Substitutions in a minibinder against HoxW

The target was HoxW, a protein from Pseudomonadota, and the sequence used may cover only one domain of it. The site combined nonpolar helical side chains with neighboring loops and several charged residues. The binder was a 74-residue miniprotein that faced it with a helix, three strands and a loop.

Target sequence: MAGLLVFGYGNPSRGDDALGPLFLEALQIRLASSPGVDIEFLQDFQLQIEHALDLAGRDRVLFVDAHVGCPPPFRFERLVPQRDGSYTTHAVSPQALLEVYRRINRDEPPPAYLLSIRGERFDLGDALSRSAESNLESALRFAEVLIGATPGTAWDALCPRGEIRNTAFPWPGCSARCCR

Starting binder: QTLTLELLPKLFKAIKEEAKEIVGDKDEDIVFVIEEFKILKNKNGTTFLFVRAEVFVDGNVYTLLVPVELPKDQ

Structure prediction before any mutation:
């Protein structure tokens, strides 16, 4: 079982929602010339409850998706398990997936991170927007630095300052909304 | 065959307890809709029924992922 799992998700038929899957495809190509990295790539339309089983035994997990609300070009953050109380519809969040892992295994999930790539257009049949292409390139360059130059312990240092806003909810900055 | 009448009350109780942890003890009606369920087996072979439900409380909608541990098959 590979020590790093990279899980990109999104609907390729809905414009910039293809960013997760496209990131995965492009990253595999870029890393093909650097074969010393032990990575498994998984892709789906959206996260499913059973994906919690794919987290077992990993040193680290990277989730990648598109997000309309995060600051461009992308946001990178450490995740914590969180009981899902989100207002989003029926998609499982990566934080909720970590909570599923914790509850079924009675053990902490591996360290997990989310790379949210800013997207603008999400209608059925839309092509990838030009801004999403630029944001994708930025995210891929960042990921090469994460994976190729740094053992996993340095990933926390590359997250924005880890202050969690504990003020009266909700936090009015877009960064808090991007992470949910 | 796999879902018995004993399982349904346990499931509804679990959903209610999860909702209570999110919204507190409220006297208003709680309505929930089960969106999906999955059977998962953990690394130790313990089987869980996981349920995704929407809970409607105080004009808000919350999504819950609720585990119910199932007895091991004999």
């Amino acid at each position: 079982m590979a020590g790093l799992l990279v899980f990109g998700y999104g609907n390729p038929s809905r414009g910039d929602d293809a960013l997760g899957p496209l990131f995965l495809e492009a990253l595999q190509i870029r890393l093909a010339s650097s074969p010393g990295v032990d990575i498994e790539f998984l892709q789906d339309f959206q996260l499913q409850i059973e994906h919690a089983l794919d987290l077992a035994g990993r040193d680290r997990v990277l989730f990648v998706d598109a997000h309309v609300g995060c600051p461009p070009p992308f946001r990178f953050e450490r995740l914590v398990p969180q009981r899902d109380g989100s207002y989003t519809t029926h998609a499982v969040s990566p934080q909720a997936l970590l909570e599923v892992y914790r509850r079924i295994n009675r053990d902490e999930p591996p360290p997990a991170y989310l790379l949210s790539i800013r997207g603008e257009r999400f209608d059925l049949g839309d092509a990838l927007s030009r801004s999403a292409e630029s944001n994708l390139e930025s995210a891929l360059r960042f990921a090469e630095v994460l994976i190729g130059a740094t053992p996993g312990t340095a990933w926390d240092a590359l997250c924005p300052r880890g202050e969690i806003r504990n003020t009266a909810f909700p936090w009015p900055g877009c960064s808090a909304r991007c992470c949910r | 065959q796999t879902l018995t009448l004993e399982l349904l009350p346990k499931l509804f109780k679990a959903i209610k307890e999860e909702a209570k942890e999110i919204v507190g003890d409220k006297d208003e009606d709680i309505v929930f809709v089960i969106e999906e369920f999955k059977i998962l087996k953990n690394k130790n072979g313990t089987t869980f029924l996981f349920v995704r439900a929407e809970v409607f409380v105080d004009g808000n909608v919350y999504t819950l992922l609720v585990p119910v541990e199932l007895p091991k098959d004999q």

All structures were models, and every effect on binding was predicted from them rather than measured. Each candidate was built on the best design so far and compared with it. Substitutions always refer to the binder, and HoxW residues are marked as the target's.

1. E36K+F48Q+E69K. E36 had grazed target I49, F48 had packed against target I104, and E69 had just reached target R106. The candidate underperformed the starting design in silico. No reliable pose emerged, so any explanation is tentative, but it had given up a nonpolar contact and put positive charge near an arginine.

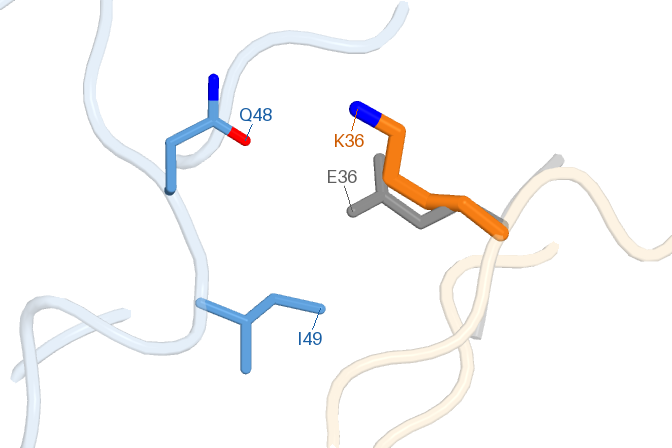
E36K near target Q48 and I49, overlaid on the starting pose, with the old side chain gray, the new one orange and target residues blue. Throughout, dashed lines are the polar contacts of just the one model drawn; some don't hold up in repeat predictions, and the text doesn't count them.

2. E35L+T46E+T63N+L65I. E35 and T46 had lacked steady contacts, T63 had hydrogen-bonded to the backbone of target S86 and T89, and L65 had rested on target I49 and V92. Computed binding went up, and all four substitutions were carried forward. E46 formed a salt bridge with target R106, a plausible but unisolated source of the gain. L35 brushed target H90, N63 kept only the S86 bond, and I65 packed much as leucine had.

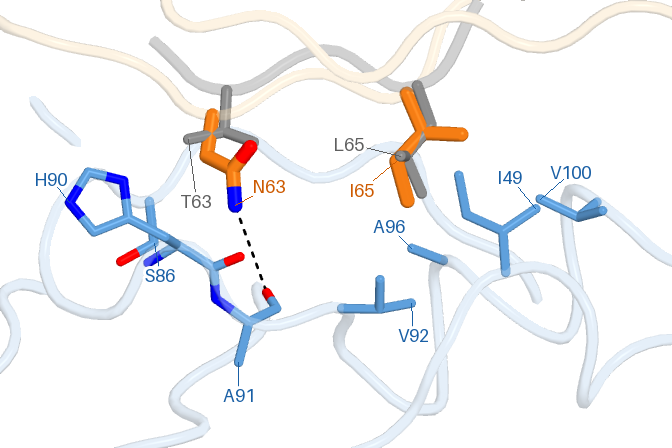
L65I and T63N with target I49, S86, V92 and their neighbors.

3. E21P+L40Q+P67E. E21 had skimmed target R83, L40 had packed against target E50, L53 and I104, and P67 had leaned on target R103. This candidate ranked far lower and could not be placed with confidence. Glutamine may have suited the largely nonpolar surroundings of position 40 poorly, and proline may have disrupted the binder's helix.

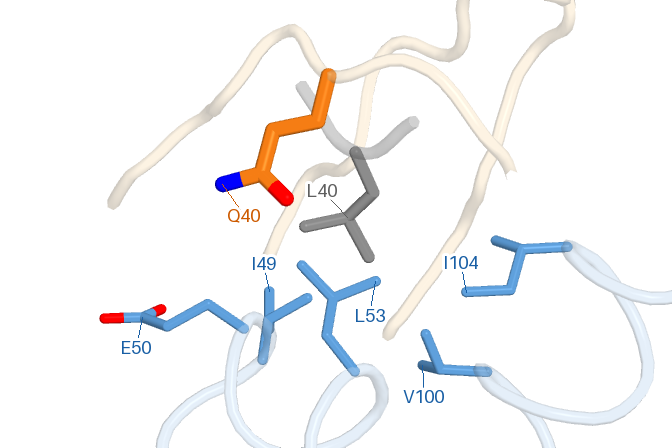
L40Q overlaid on the earlier pose, among target I49, E50, L53, V100 and I104.

4. E18M+L40F+K43L+N60H. E18 had formed salt bridges with target R83 and R103, and L40 had sat against target E50, L53 and I104. K43 had grazed target N105, while N60 had no steady partner. The result was a much poorer predicted binder. Its pose was uncertain, but methionine cannot pair with arginines as an acid does, and phenylalanine may have been too bulky.

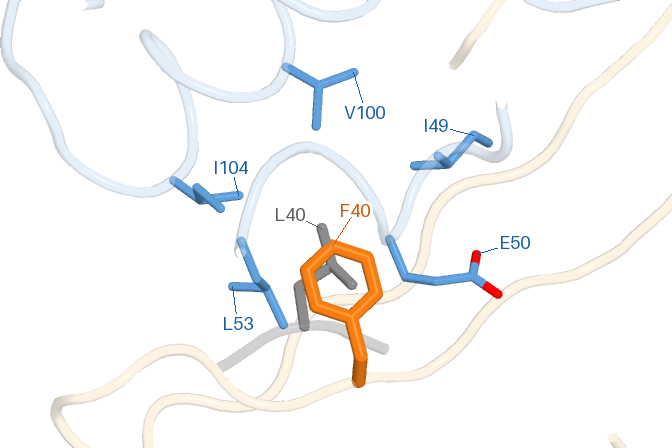
L40F among target I49, E50, L53, V100 and I104.

5. V23E+K26W+R52G+Y62D. V23 and K26 had made no lasting contact. R52 had packed on target I49 and hydrogen-bonded to the backbone of target H90, and Y62 had lain against target G85. Computed binding went down. None of the new residues engaged the target, and binder L40 lost its contact with target I104. Glycine may have loosened the strand, since it favors that structure poorly.

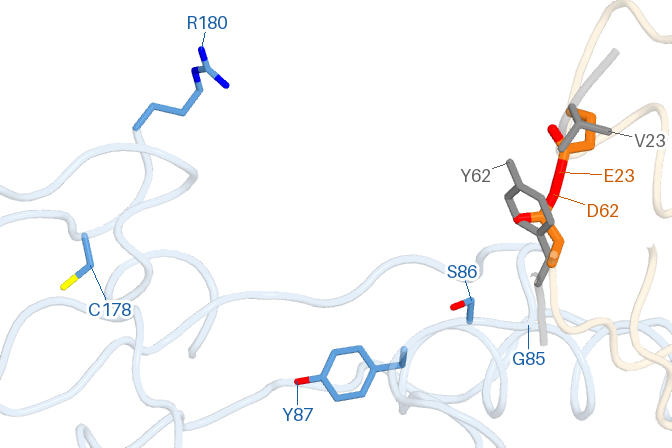
Y62D and V23E with target G85, S86, Y87, C178 and R180.

6. N44H+F50V+V61T. N44 had lacked a steady partner, F50 had spread over target I49, V100, R103 and I104, and V61 had brushed target Y87. The candidate outperformed the best design so far by a wide margin in silico and replaced it. H44 hydrogen-bonded to the backbone of target N105, and binder K43 also engaged that residue. V50 packed only on target I49, and T61 stayed peripheral. The smaller, strand-favoring valine may have let the sheet settle better, although the loop's new bonds could equally explain the gain.

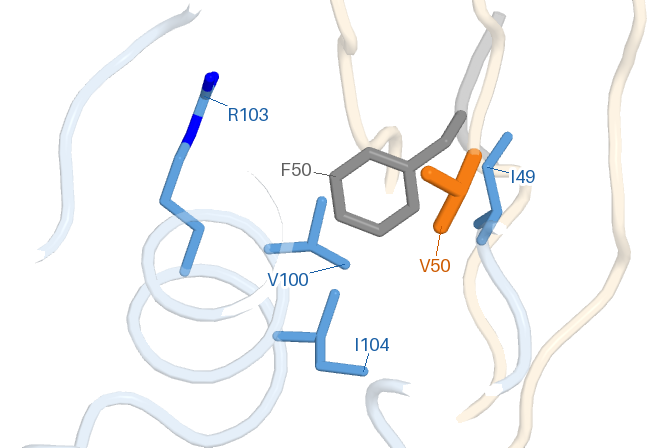
F50V facing target I49, V100, R103 and I104.

7. K41G+F48Q+T61F. K41 had grazed target L53, F48 had packed on target I104, and T61 had skimmed target G85 to Y87. This was expected to be a weaker binder. Q48 still met I104, while G41 and F61 made only glancing contacts. An amide probably covered the isoleucine less well than a ring, and glycine may have made the strand less stable.

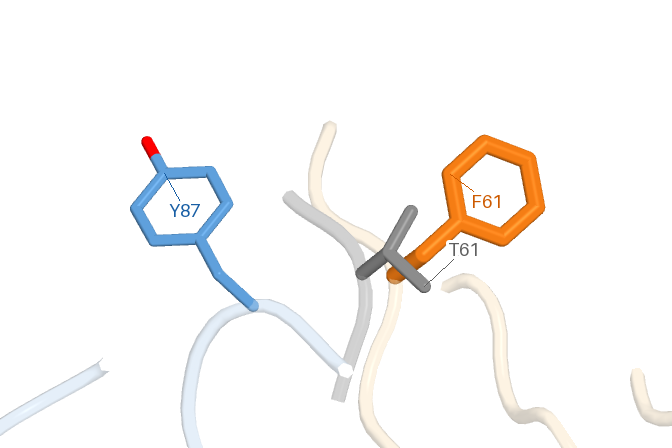
T61F beside target Y87.

8. E18K+E21A+E46S+N63D. The three glutamates had formed salt bridges: E18 with target R83 and R103, E21 with target R83, and E46 with target R106. N63 had bonded to the backbone of target S86 and T89. The candidate ranked lower. K18 put a positive charge close to R103, A21 and S46 had no steady contacts, and D63 merely packed on T89. Losing the acidic partners of these arginines was the likeliest cause.

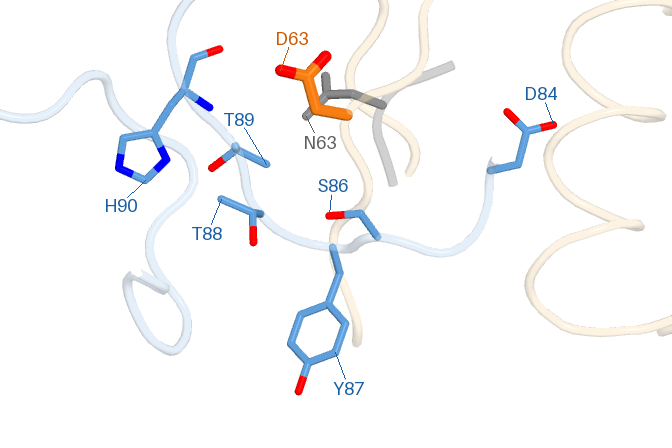
N63D along the target loop, including D84, S86 and T89.

9. E18D+N42S+I65L. E18 had paired with target R83 and R103, N42 had packed on target I104 and bonded to its backbone, and I65 had touched target V92 and V100. A better predicted binder resulted, and it became the best design so far. D18 kept both salt bridges, and S42 kept the packing without the hydrogen bond. The restored L65 reached target I49 and A96 as well as V92 and V100, while binder L40 regained target I104. Fuller nonpolar packing may have helped, though leucine was not tested alone.

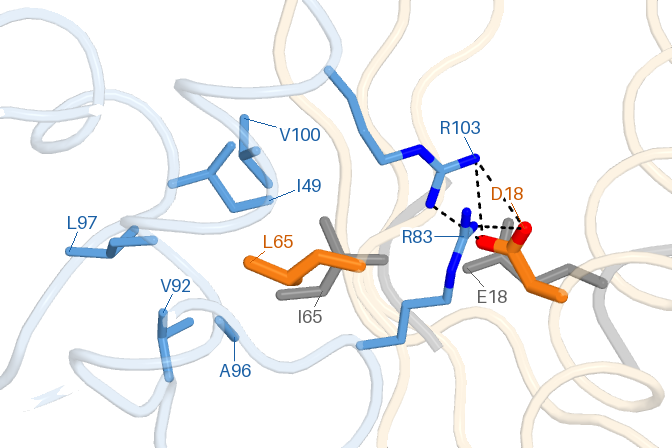
I65L and E18D with target I49, R83, V92, A96, V100 and R103.

10. I22G+L40I+L64F+L65P. I22 had rested on target D84, and L64 had grazed target R83 and D84. L40 had packed on target E50, L53 and I104, and L65 on target I49, V92, A96 and V100. Computed binding fell sharply. I40 kept the same partners and F64 remained marginal, but G22 lost contact and P65 let go of I49 and V92. Proline lacks the backbone NH used in strand pairing, so it may have harmed both fold and interface.

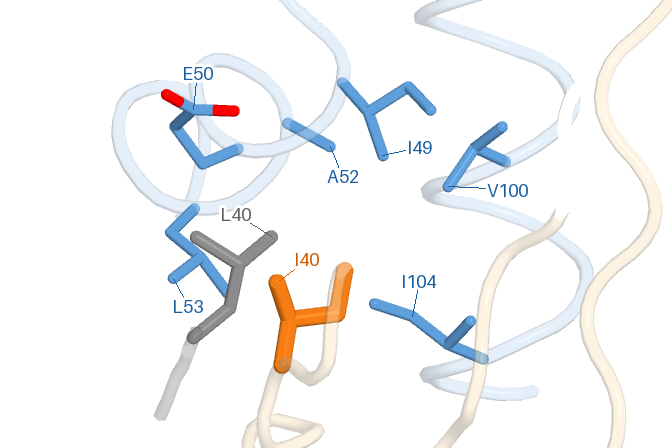
L40I among target I49, E50, L53 and I104.

11. E36W+E46D+F48N+E54K. E36 had packed on target I49, E46 had paired with target R106, F48 had covered target I104, and E54 had no steady contact. The candidate badly underperformed in silico. W36, D46 and N48 kept those partners, K54 brushed target T89, and binder R52 even gained polar bonds, while binder I22 and L65 lost some packing. The contacts did not readily explain so large a drop, though asparagine offered I104 little nonpolar surface.

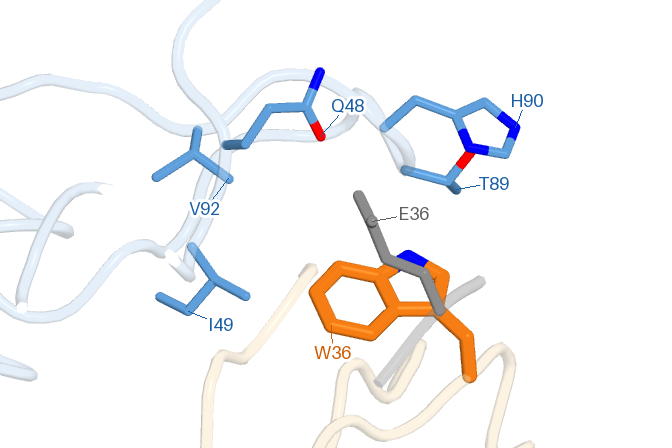
E36W near target Q48, I49, H90 and V92.

12. D18E+I22E+K38M+T61D. D18 had paired with target R83 and R103, and I22 had lain on target D84. K38 had packed on target I49 and formed a salt bridge with target E50, while T61 had grazed target Y87. This one ranked lower. E18 paired only with R103, although binder E21 picked up R83, and D61 made no steady contact. M38 retained packing but lost the charge pair, and E22 put an acid against D84. Either electrostatic change could have contributed.

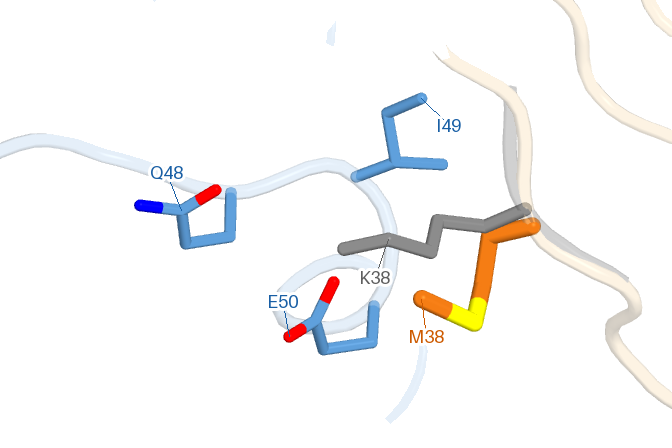
K38M beside target Q48, I49 and E50.

13. H44F+E46P+V50I+R52E. H44 had bonded to the backbone of target N105, E46 had paired with target R106, V50 had packed on target I49 and V100, and R52 had skimmed target I49 and H90 to V92. The candidate was expected to be a far weaker binder. It had no dependable pose, but phenylalanine cannot make histidine's side-chain hydrogen bond, and proline removed a charge and may have distorted the strand.

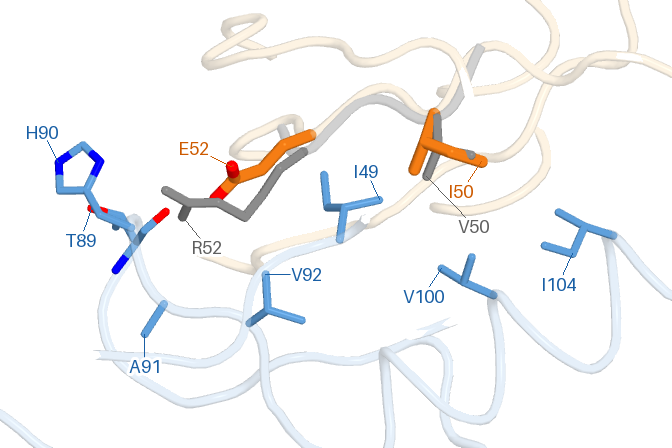
V50I and R52E with target I49, H90, V92, V100 and I104.

14. E36Q+K41R+R52S. E36 had packed on target I49, K41 had grazed target L53, and R52 had lightly touched target I49 and H90 to V92. Computed binding was essentially unchanged, and the substitutions were not kept. Q36 and R41 preserved the old contacts, and S52 brushed I49 and A91. Charge at positions 36 and 52 appeared dispensable in this combination.

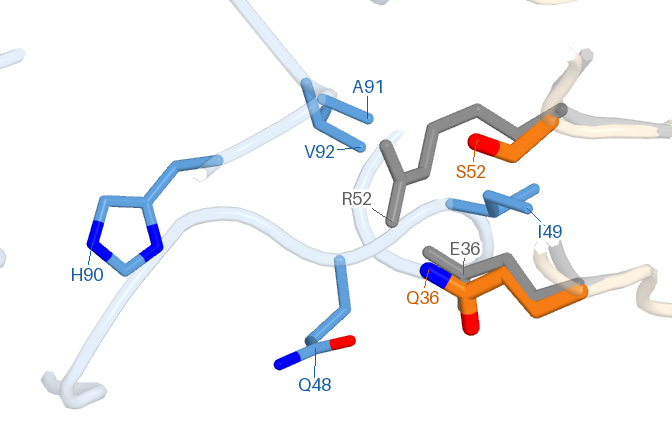
E36Q and R52S near target Q48, I49, H90, A91 and V92.

15. E21V+R52S+F56Y. E21 had packed on target R83, R52 had made glancing contacts around target H90, and F56 had no steady partner. The candidate ranked about level with the best design so far, which stayed in place. V21 still packed on R83, S52 remained marginal, and Y56 made no lasting contact. E21 had not been forming a salt bridge in this background, which may explain why valine sufficed.

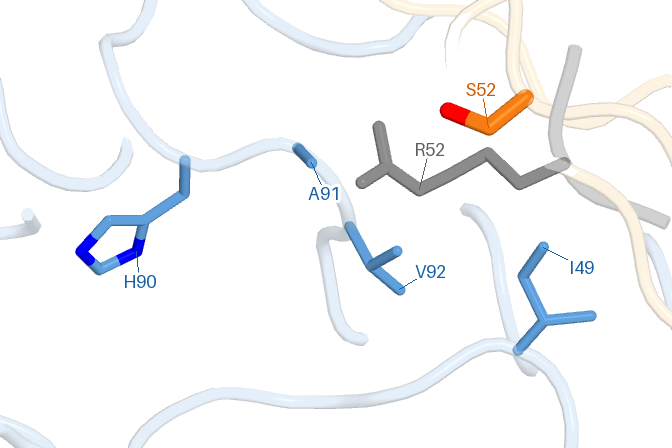
R52S near target I49, H90, A91 and V92.

16. I22Q+Y62R+P67A. I22 had rested on target D84, Y62 had grazed the same residue, and P67 had packed on target R103 and I104. The outcome was a poorer predicted binder. Q22 stayed on D84, R62 lost contact, and A67 reached only R103. Binder L65 also slipped off target I49 and V92, suggesting that packing had loosened along that strand.

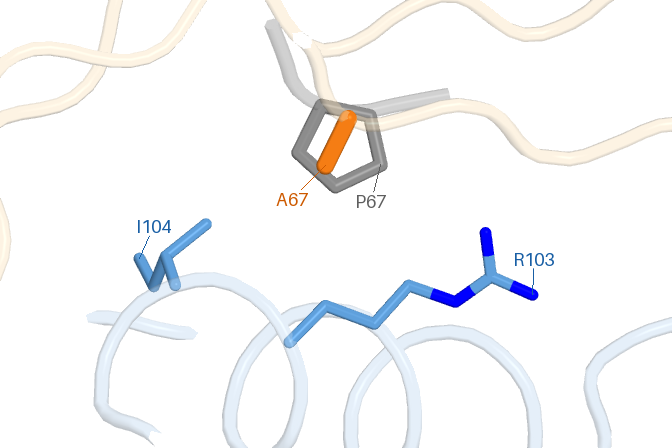
P67A against target R103 and I104.

17. E36D+S42T+F48Y+N63K. E36 had packed on target I49, S42 and F48 had met target I104, and N63 had skimmed the target loop around G85. Computed binding declined. T42 and Y48 stayed on I104, and K63 gained a backbone bond to G85, but the shorter D36 no longer reached I49. Binder L40 also lost I104, and binder K43 lost its bond to target N105. These losses probably outweighed the new bond.

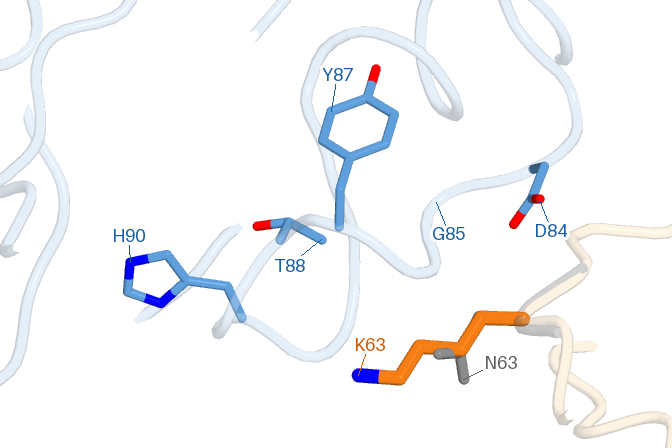
N63K beside target D84, G85, Y87, T88 and H90.

18. E21V+E36Q+R52S. E21 had packed on target R83, E36 had packed on target I49, and R52 had brushed target I49 and H90 to V92. The candidate performed about the same in silico and was not adopted. V21 and Q36 kept their packing, and S52 grazed I49 and A91. Again, none of the three charges seemed necessary.

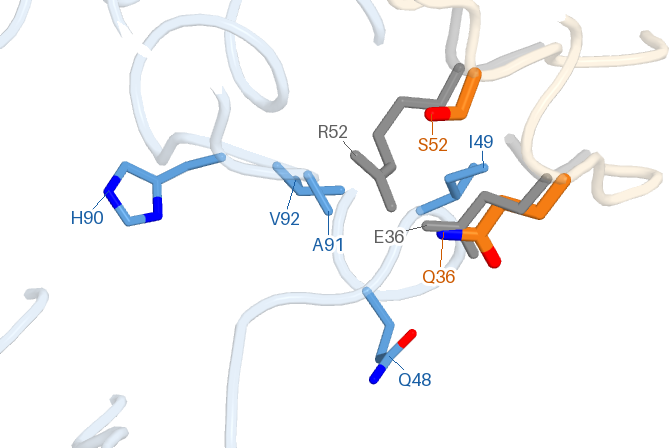
E36Q and R52S with target Q48, I49, H90, A91 and V92.

Candidate 9 was the best design overall. It ranked far higher than the start and had a confidently modelled interface. It carried E18D+E35L+N42S+N44H+T46E+F50V+V61T+T63N, with position 65 back at its original leucine.

Final binder: QTLTLELLPKLFKAIKEDAKEIVGDKDEDIVFVILEFKILKSKHGETFLVVRAEVFVDGNTYNLLVPVELPKDQ

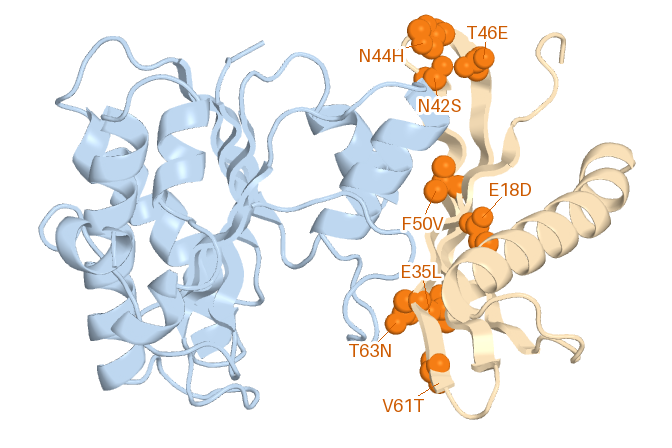
The whole final complex, with the target pale blue, the binder pale orange and side chains that differ from the start as orange spheres.

Substitutions were always made in groups, so preferences at single positions remain inferences. The predictions favored a nonpolar center, with binder L40, F48, V50, L65 and P67 covering target I49, L53, V92, A96, V100 and I104. Every candidate that replaced L40, F48 or P67 ranked lower, while position 50 did well with a compact valine and position 65 with leucine. Around that center they favored complementary charges: binder D18 against target R83 and R103, binder E46 against target R106, and binder K38 against target E50. Binder K43 and H44 added hydrogen bonds to target N105, and K43 also paired with target D107.

Binder positions 21, 36 and 52 tolerated valine, glutamine and serine respectively, with position 36 seeming to need enough length to reach target I49. The predictions argued against polar replacements in the nonpolar center, removing the acids at 18 and 46, placing like charges together, and introducing glycine or proline within the binder's helix and strands.